Mutations in a minibinder against a phage tail assembly protein

The target was a phage tail assembly protein from Desulfurobacteriaceae, or possibly one domain of it.

Target sequence: MEKEITLPVSKQKVKVKALTGAQVAQLPFDLELEVNKAAKEGRFLHPEHQAQIAKVLGFNPEELHYLDMRAVVDAVIGLTLVPDFLERSSEPPASSQSSQRS

Starting binder sequence: SREEVSRILESLQELISEGSEEAEAKADDTVDGYLDEVLGDLKELIAMFDEVAVKALEQLPGPESIALGKRVSRVEDRMAERYKERAAAAQ

All structures, and all effects of mutations on binding, were computed rather than measured.

The first mutant, L42I, S65Q, I66W and K84E, scored far below the starting design, which remained the incumbent. On binder helix 4, Trp66 reached beyond target Tyr66 to target Pro61, Glu62, Leu64 and Met69. However, Gln65 lost the hydrogen bond from Ser65 to the backbone of target Tyr66, and the charge reversal at 84 removed a salt bridge with target Glu41. These losses may have outweighed the added packing.

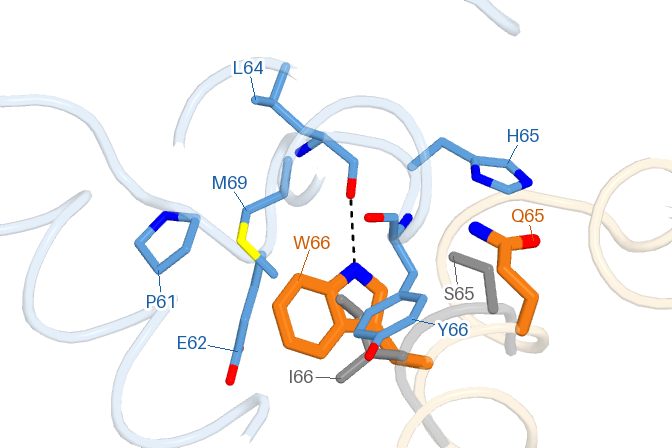
I66W and S65Q near target Pro61, Glu62, His65 and Tyr66, with old side chains gray, new ones orange and target residues blue. Dashes in these pictures mark polar contacts in a single prediction; the text goes by what most predictions agree on, which may be fewer bonds.

L42Y, L60F and E76K were predicted to destabilize the complex. Tyr42 on helix 3 gained a hydrogen bond to the backbone of target Lys40, and loop residue Phe60 kept its backbone bond to target His65. On helix 4, Lys76 brought a positive charge close to target Arg70, a plausible source of repulsion, while binder Ile46 lost contact with target Arg43.

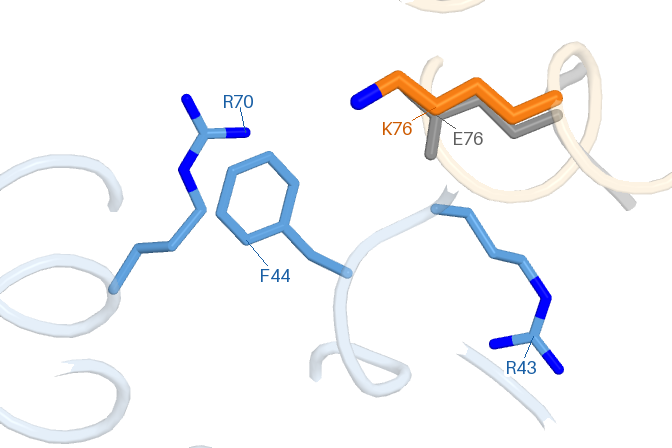
E76K with target Arg43, Phe44 and Arg70.

With S65Q, G69A and K84E, all on helix 4, the modelled interaction got much weaker. The binder could not be placed reliably, so its new contacts were unknown. As in the first mutant, the Ser65 hydrogen bond and the Lys84 salt bridge were both at stake, and their contributions could not be separated.

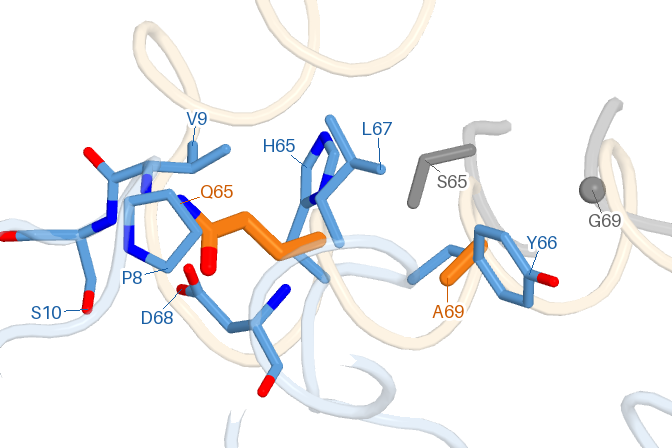
S65Q and G69A laid onto the incumbent's pose, near target His65, Tyr66 and Leu67.

The helix 3 mutations I46V, D50N and E58M were predicted to be very damaging, and no dependable binding mode emerged. Asp50 had paired with target Arg70, a salt bridge that neutral asparagine cannot form. The packing of Ile46 against target Gly42 and Arg43, and of Glu58 against target Leu67, may also have suffered.

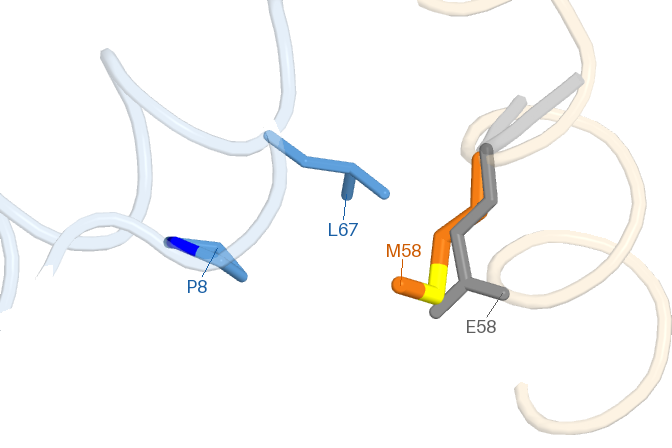
E58M beside target Pro8 and Leu67.

S20K, I46M and A56E scored above the starting design, and this mutant became the incumbent. On helix 3, Met46 kept the contact with target Gly42 but gave up target Arg43, against which binder Glu76 now rested. Flexible methionine may suit this target loop better than branched isoleucine, although its effect was not isolated. Positions 20 and 56 had no lasting target contact before or after.

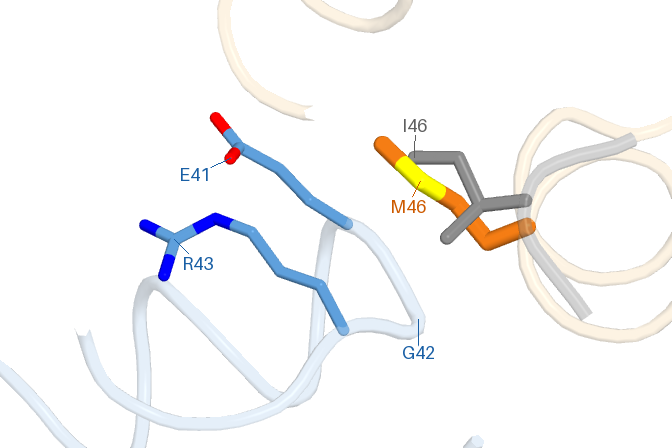
I46M with target Glu41, Gly42 and Arg43.

Adding Q13M, S17A, T30V and V38A was predicted to be advantageous, and all four were carried forward. They lay in helices 1 and 2 and a loop, outside the interface, and binder Glu58 actually lost its packing against target Leu67. The contacts did not explain the gain; an effect on the binder's own fold was one possibility.

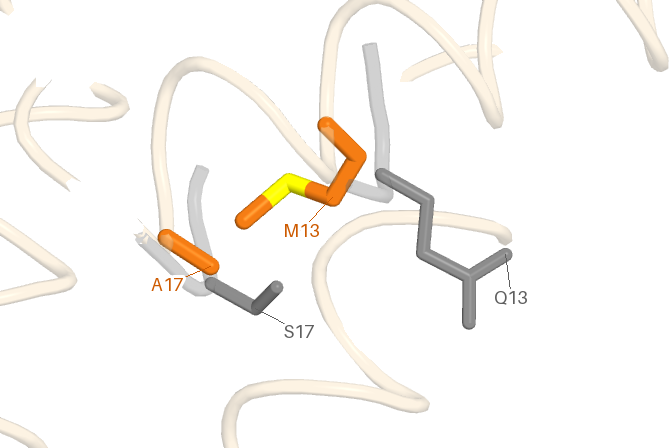
Q13M and S17A, with no target residue near enough to draw.

K43Q, D50E, I66A and K70Y scored below the new incumbent. Gln43 hydrogen-bonded to the backbone of target Ala39 and Lys40, Glu50 kept the salt bridge to target Arg70 while packing against target Phe44, and Tyr70 added target Glu48. Against these gains, small Ala66 hardly reached target Tyr66, suggesting that isoleucine's hydrophobic contact there mattered more.

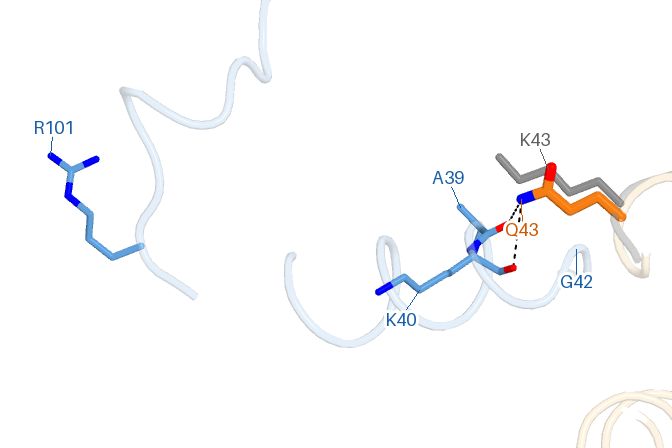
K43Q near target Ala39, Lys40 and Gly42.

S65W, K70M and D77L were predicted to destabilize the complex severely, leaving no trustworthy pose. All three put hydrophobic side chains in place of polar ones on helix 4. Leucine could not reproduce the salt bridge from Asp77 to target Arg43 or its hydrogen bond to target His46, and tryptophan was probably too bulky for serine's place beside target His65.

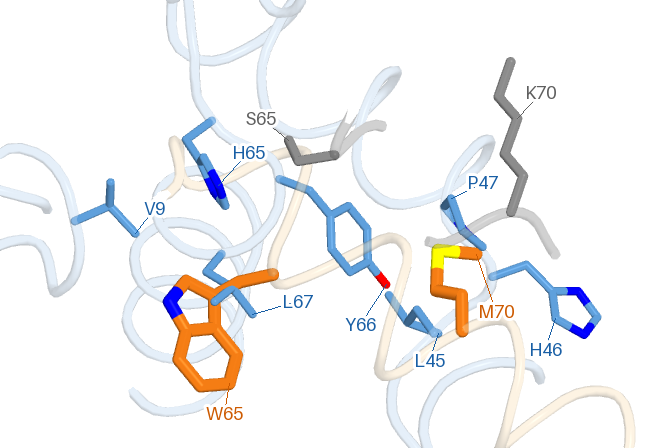
K70M and S65W superimposed on the incumbent's pose, near target Pro47, His65 and Tyr66.

The mutant carrying V54A, S65K and K84Y scored far below the incumbent, and its position on the target was uncertain. Val54 on helix 3 had lain against target Leu67, where alanine would offer less hydrophobic surface. The other mutations removed the Ser65 hydroxyl and the positive charge facing target Glu41.

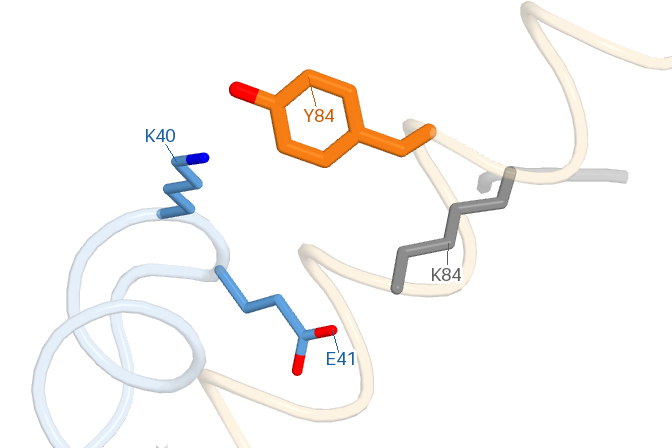
K84Y overlaid on the incumbent's pose, beside target Lys40 and Glu41.

V54D, L60Q and G69Y made the modelled interaction much weaker. No reliable structure showed why, but Asp54 would set a charge against hydrophobic target Leu67. Tyr69 would also need room for a ring where glycine on helix 4 had just grazed target Pro47 and Tyr66.

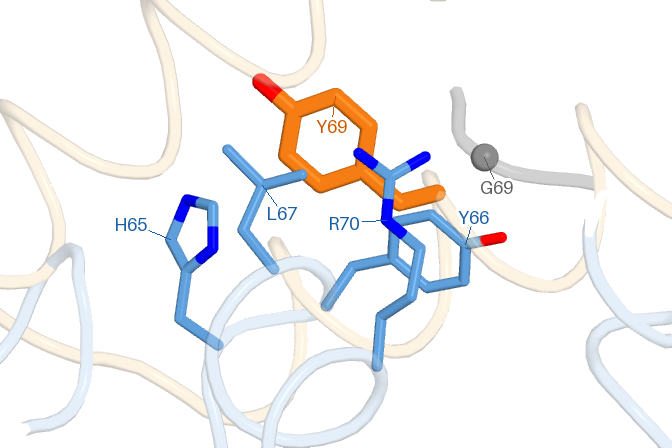
G69Y in the incumbent's pose, with target His65, Tyr66, Leu67 and Arg70.

Together, L60V, S65Q, I66R and S73N were predicted to be highly damaging, with no convincing docked arrangement. Leu60, Ser65 and Ile66 had all engaged target His65 or Tyr66, and Ser73 had rested against target Pro47. Larger polar side chains may have disrupted this close fit along helix 4.

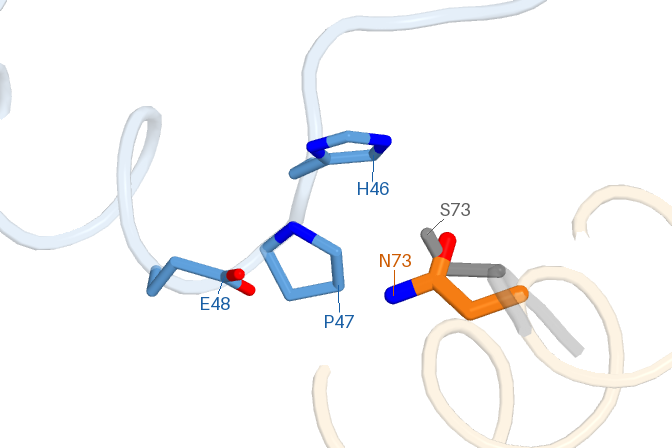
S73N laid onto the incumbent's pose, near target His46, Pro47 and Glu48.

K43V, V54L and L57F, all on helix 3, scored far below the incumbent and could not be positioned with confidence. Val54 and Leu57 had shared target Leu67, with Leu57 also touching target Tyr66. Both replacements remained hydrophobic, so their bulk may have been the problem, though valine would also shorten the reach of position 43 toward target Lys40 and Gly42.

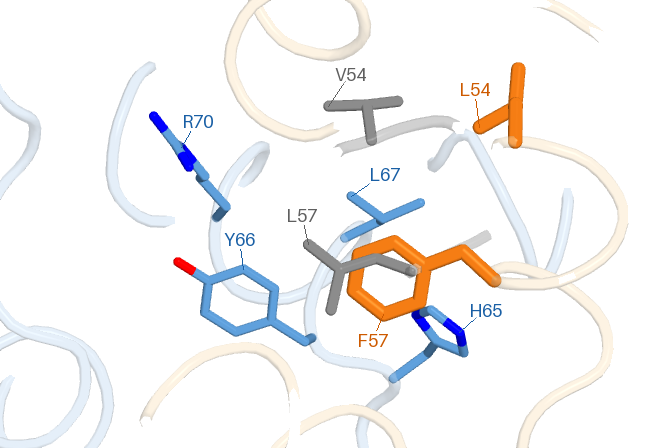
L57F and V54L with target His65, Tyr66, Leu67 and Arg70.

For K43F, P61Q, S65D and D77N, the prediction was a greatly destabilized complex, and its geometry was unresolved. Aspartate at 65 would put a charge near the target backbone where serine had hydrogen-bonded. Removing Pro61, which only brushed target His65, might also have loosened the binder loop.

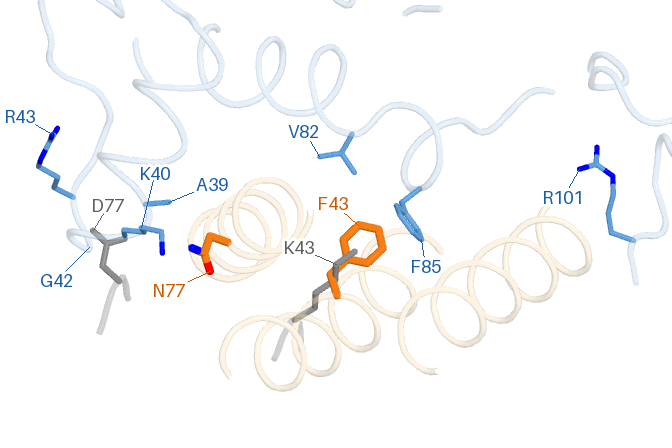
K43F and D77N near target Ala39, Lys40, Gly42 and Arg43.

L42R, L57M, L60E and G69A were predicted to be tolerated, scoring about level with the incumbent, which was retained. Met57 packed as leucine had, and positions 57 and 60 kept their bonds to target His65, which used the binder's backbone. Arg42 bonded to the backbone of target Lys40, Ala69 met target Tyr66, and Ser73 gained hydrogen bonds to target Arg43. Loss of the binder's Lys43 packing and Lys84 salt bridge may have offset these gains.

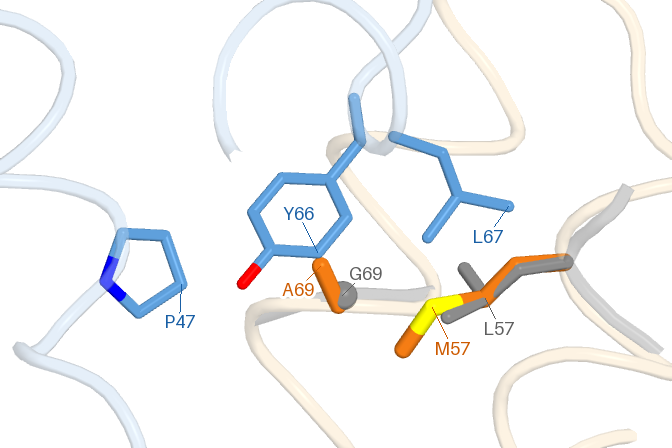
L57M and G69A with target Pro47, Tyr66 and Leu67.

With L42F, I66A, G69E and S73A, the modelled interaction became far weaker, and no credible pose was found. Alanine again removed most of the side chain that had packed against target Tyr66. Glutamate at 69 would add both bulk and charge beside target Pro47 and Tyr66, where space was probably limited.

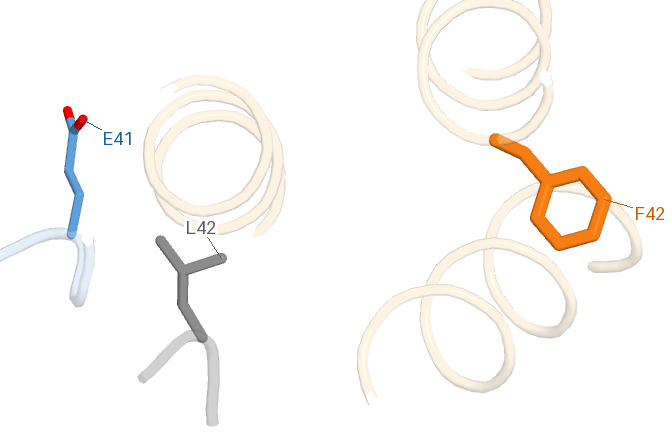
L42F superimposed on the incumbent's pose, beside target Glu41.

K43L, V54M, S65F and E76N were predicted to be severely damaging. The new contacts could not be established, but Met54 and Phe65 would have needed extra room beside target Leu67 and His65, making crowding a reasonable guess. The contacts of Lys43 and Glu76 around target Gly42 and Arg43 were also at risk.

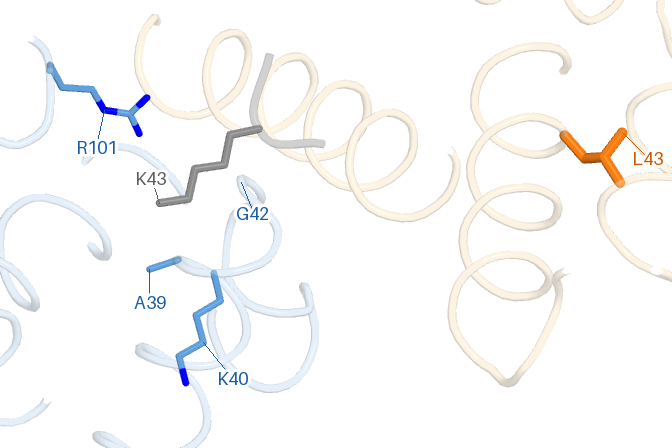
K43L overlaid on the incumbent's pose, near target Ala39, Lys40 and Gly42.

L57M, D77N and A80V left the modelled interaction about unchanged and were not adopted. Met57 again preserved leucine's contacts, and Val80 on helix 4 lay against target Glu41 as alanine had. Asn77 lost the bonds to target Arg43 and His46 but also removed a negative charge near target Glu41, which may have compensated.

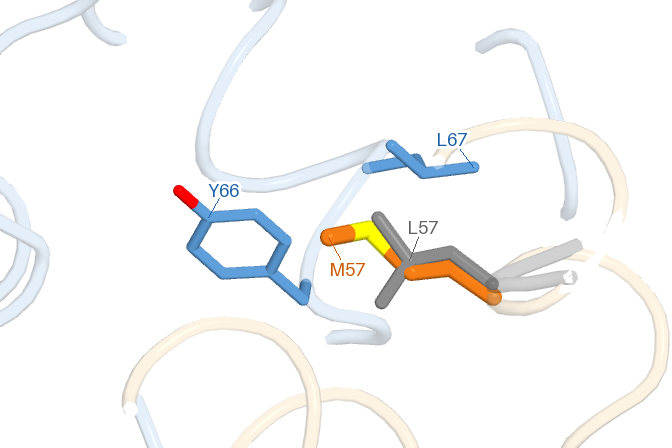
L57M beside target Tyr66 and Leu67.

D50G, E58K and E76D scored far below the incumbent and gave no reliable complex. Glycine removed the acidic partner of target Arg70 and may have made helix 3 less stable. Glu58 had only skimmed target His65 and Leu67, while Glu76 had packed against target Arg43, which a shorter aspartate might reach less well.

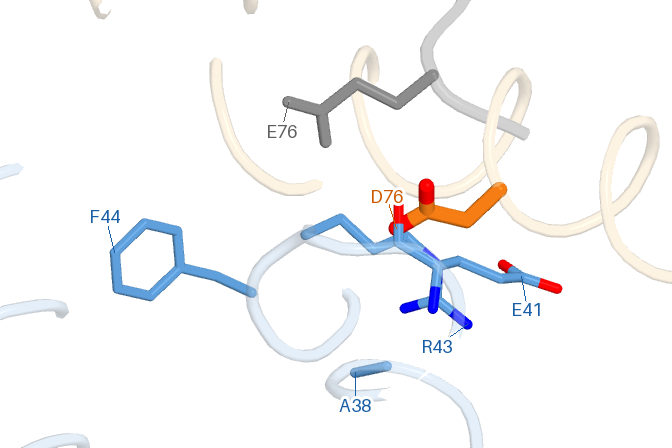
E76D in the incumbent's pose, with target Glu41, Arg43 and Phe44.

L42P, E58L, I66K and E76M were predicted to destabilize the complex. Leu58 gained packing against target Leu67, and Met76 stayed against target Arg43. Lys66, however, left target Tyr66 to bond with the backbone of target Glu62 and Leu64, and Pro42 lost contact with target Glu41. Either loss, or proline's strain on helix 3, could have been responsible.

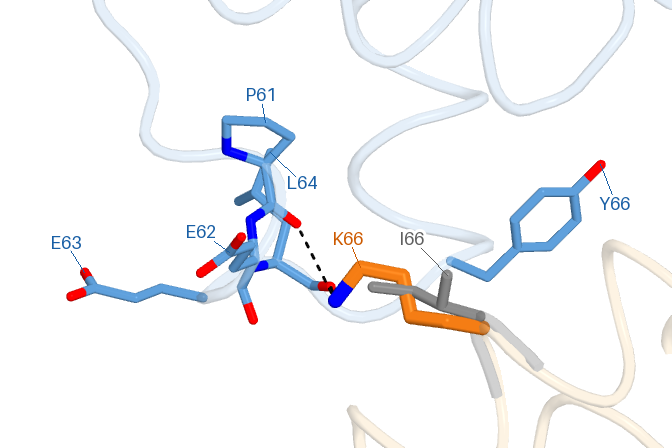
I66K near target Glu62, Leu64 and Tyr66.

The best design overall carried Q13M, S17A, S20K, T30V, V38A, I46M and A56E. It scored far above the start, and its interface was predicted with confidence.

Final binder sequence: SREEVSRILESLMELIAEGKEEAEAKADDVVDGYLDEALGDLKELMAMFDEVAVKELEQLPGPESIALGKRVSRVEDRMAERYKERAAAAQ

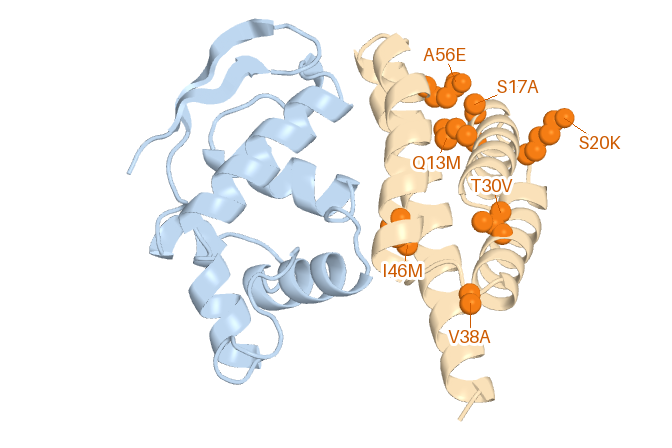
The final complex, with the target pale blue, the binder pale orange and side chains that differ from the start as orange spheres.

The predictions favored keeping the close fit of binder helices 3 and 4 around target His65, Tyr66 and Leu67. That meant a small hydrogen-bonding serine at 65, hydrophobic valine at 54 and isoleucine at 66, leucine or methionine at 57, glycine or alanine at 69, and backbone hydrogen bonds from 57 and 60. Every mutant altering 54, 65 or 66 scored lower, although each carried other mutations too.

Elsewhere, they favored Asp50 opposite target Arg70 and Met46 beside target Gly42, the latter together with the mutations outside the interface. Asp77 and Lys84 formed salt bridges with target Arg43 and Glu41, but each bridge was lost in a mutant that scored about level. The changes to avoid, by these predictions, were bulk at 65 or 69, an uncharged residue at 50, a positive charge at 76, and giving up the packing against target Tyr66 for polar contacts elsewhere.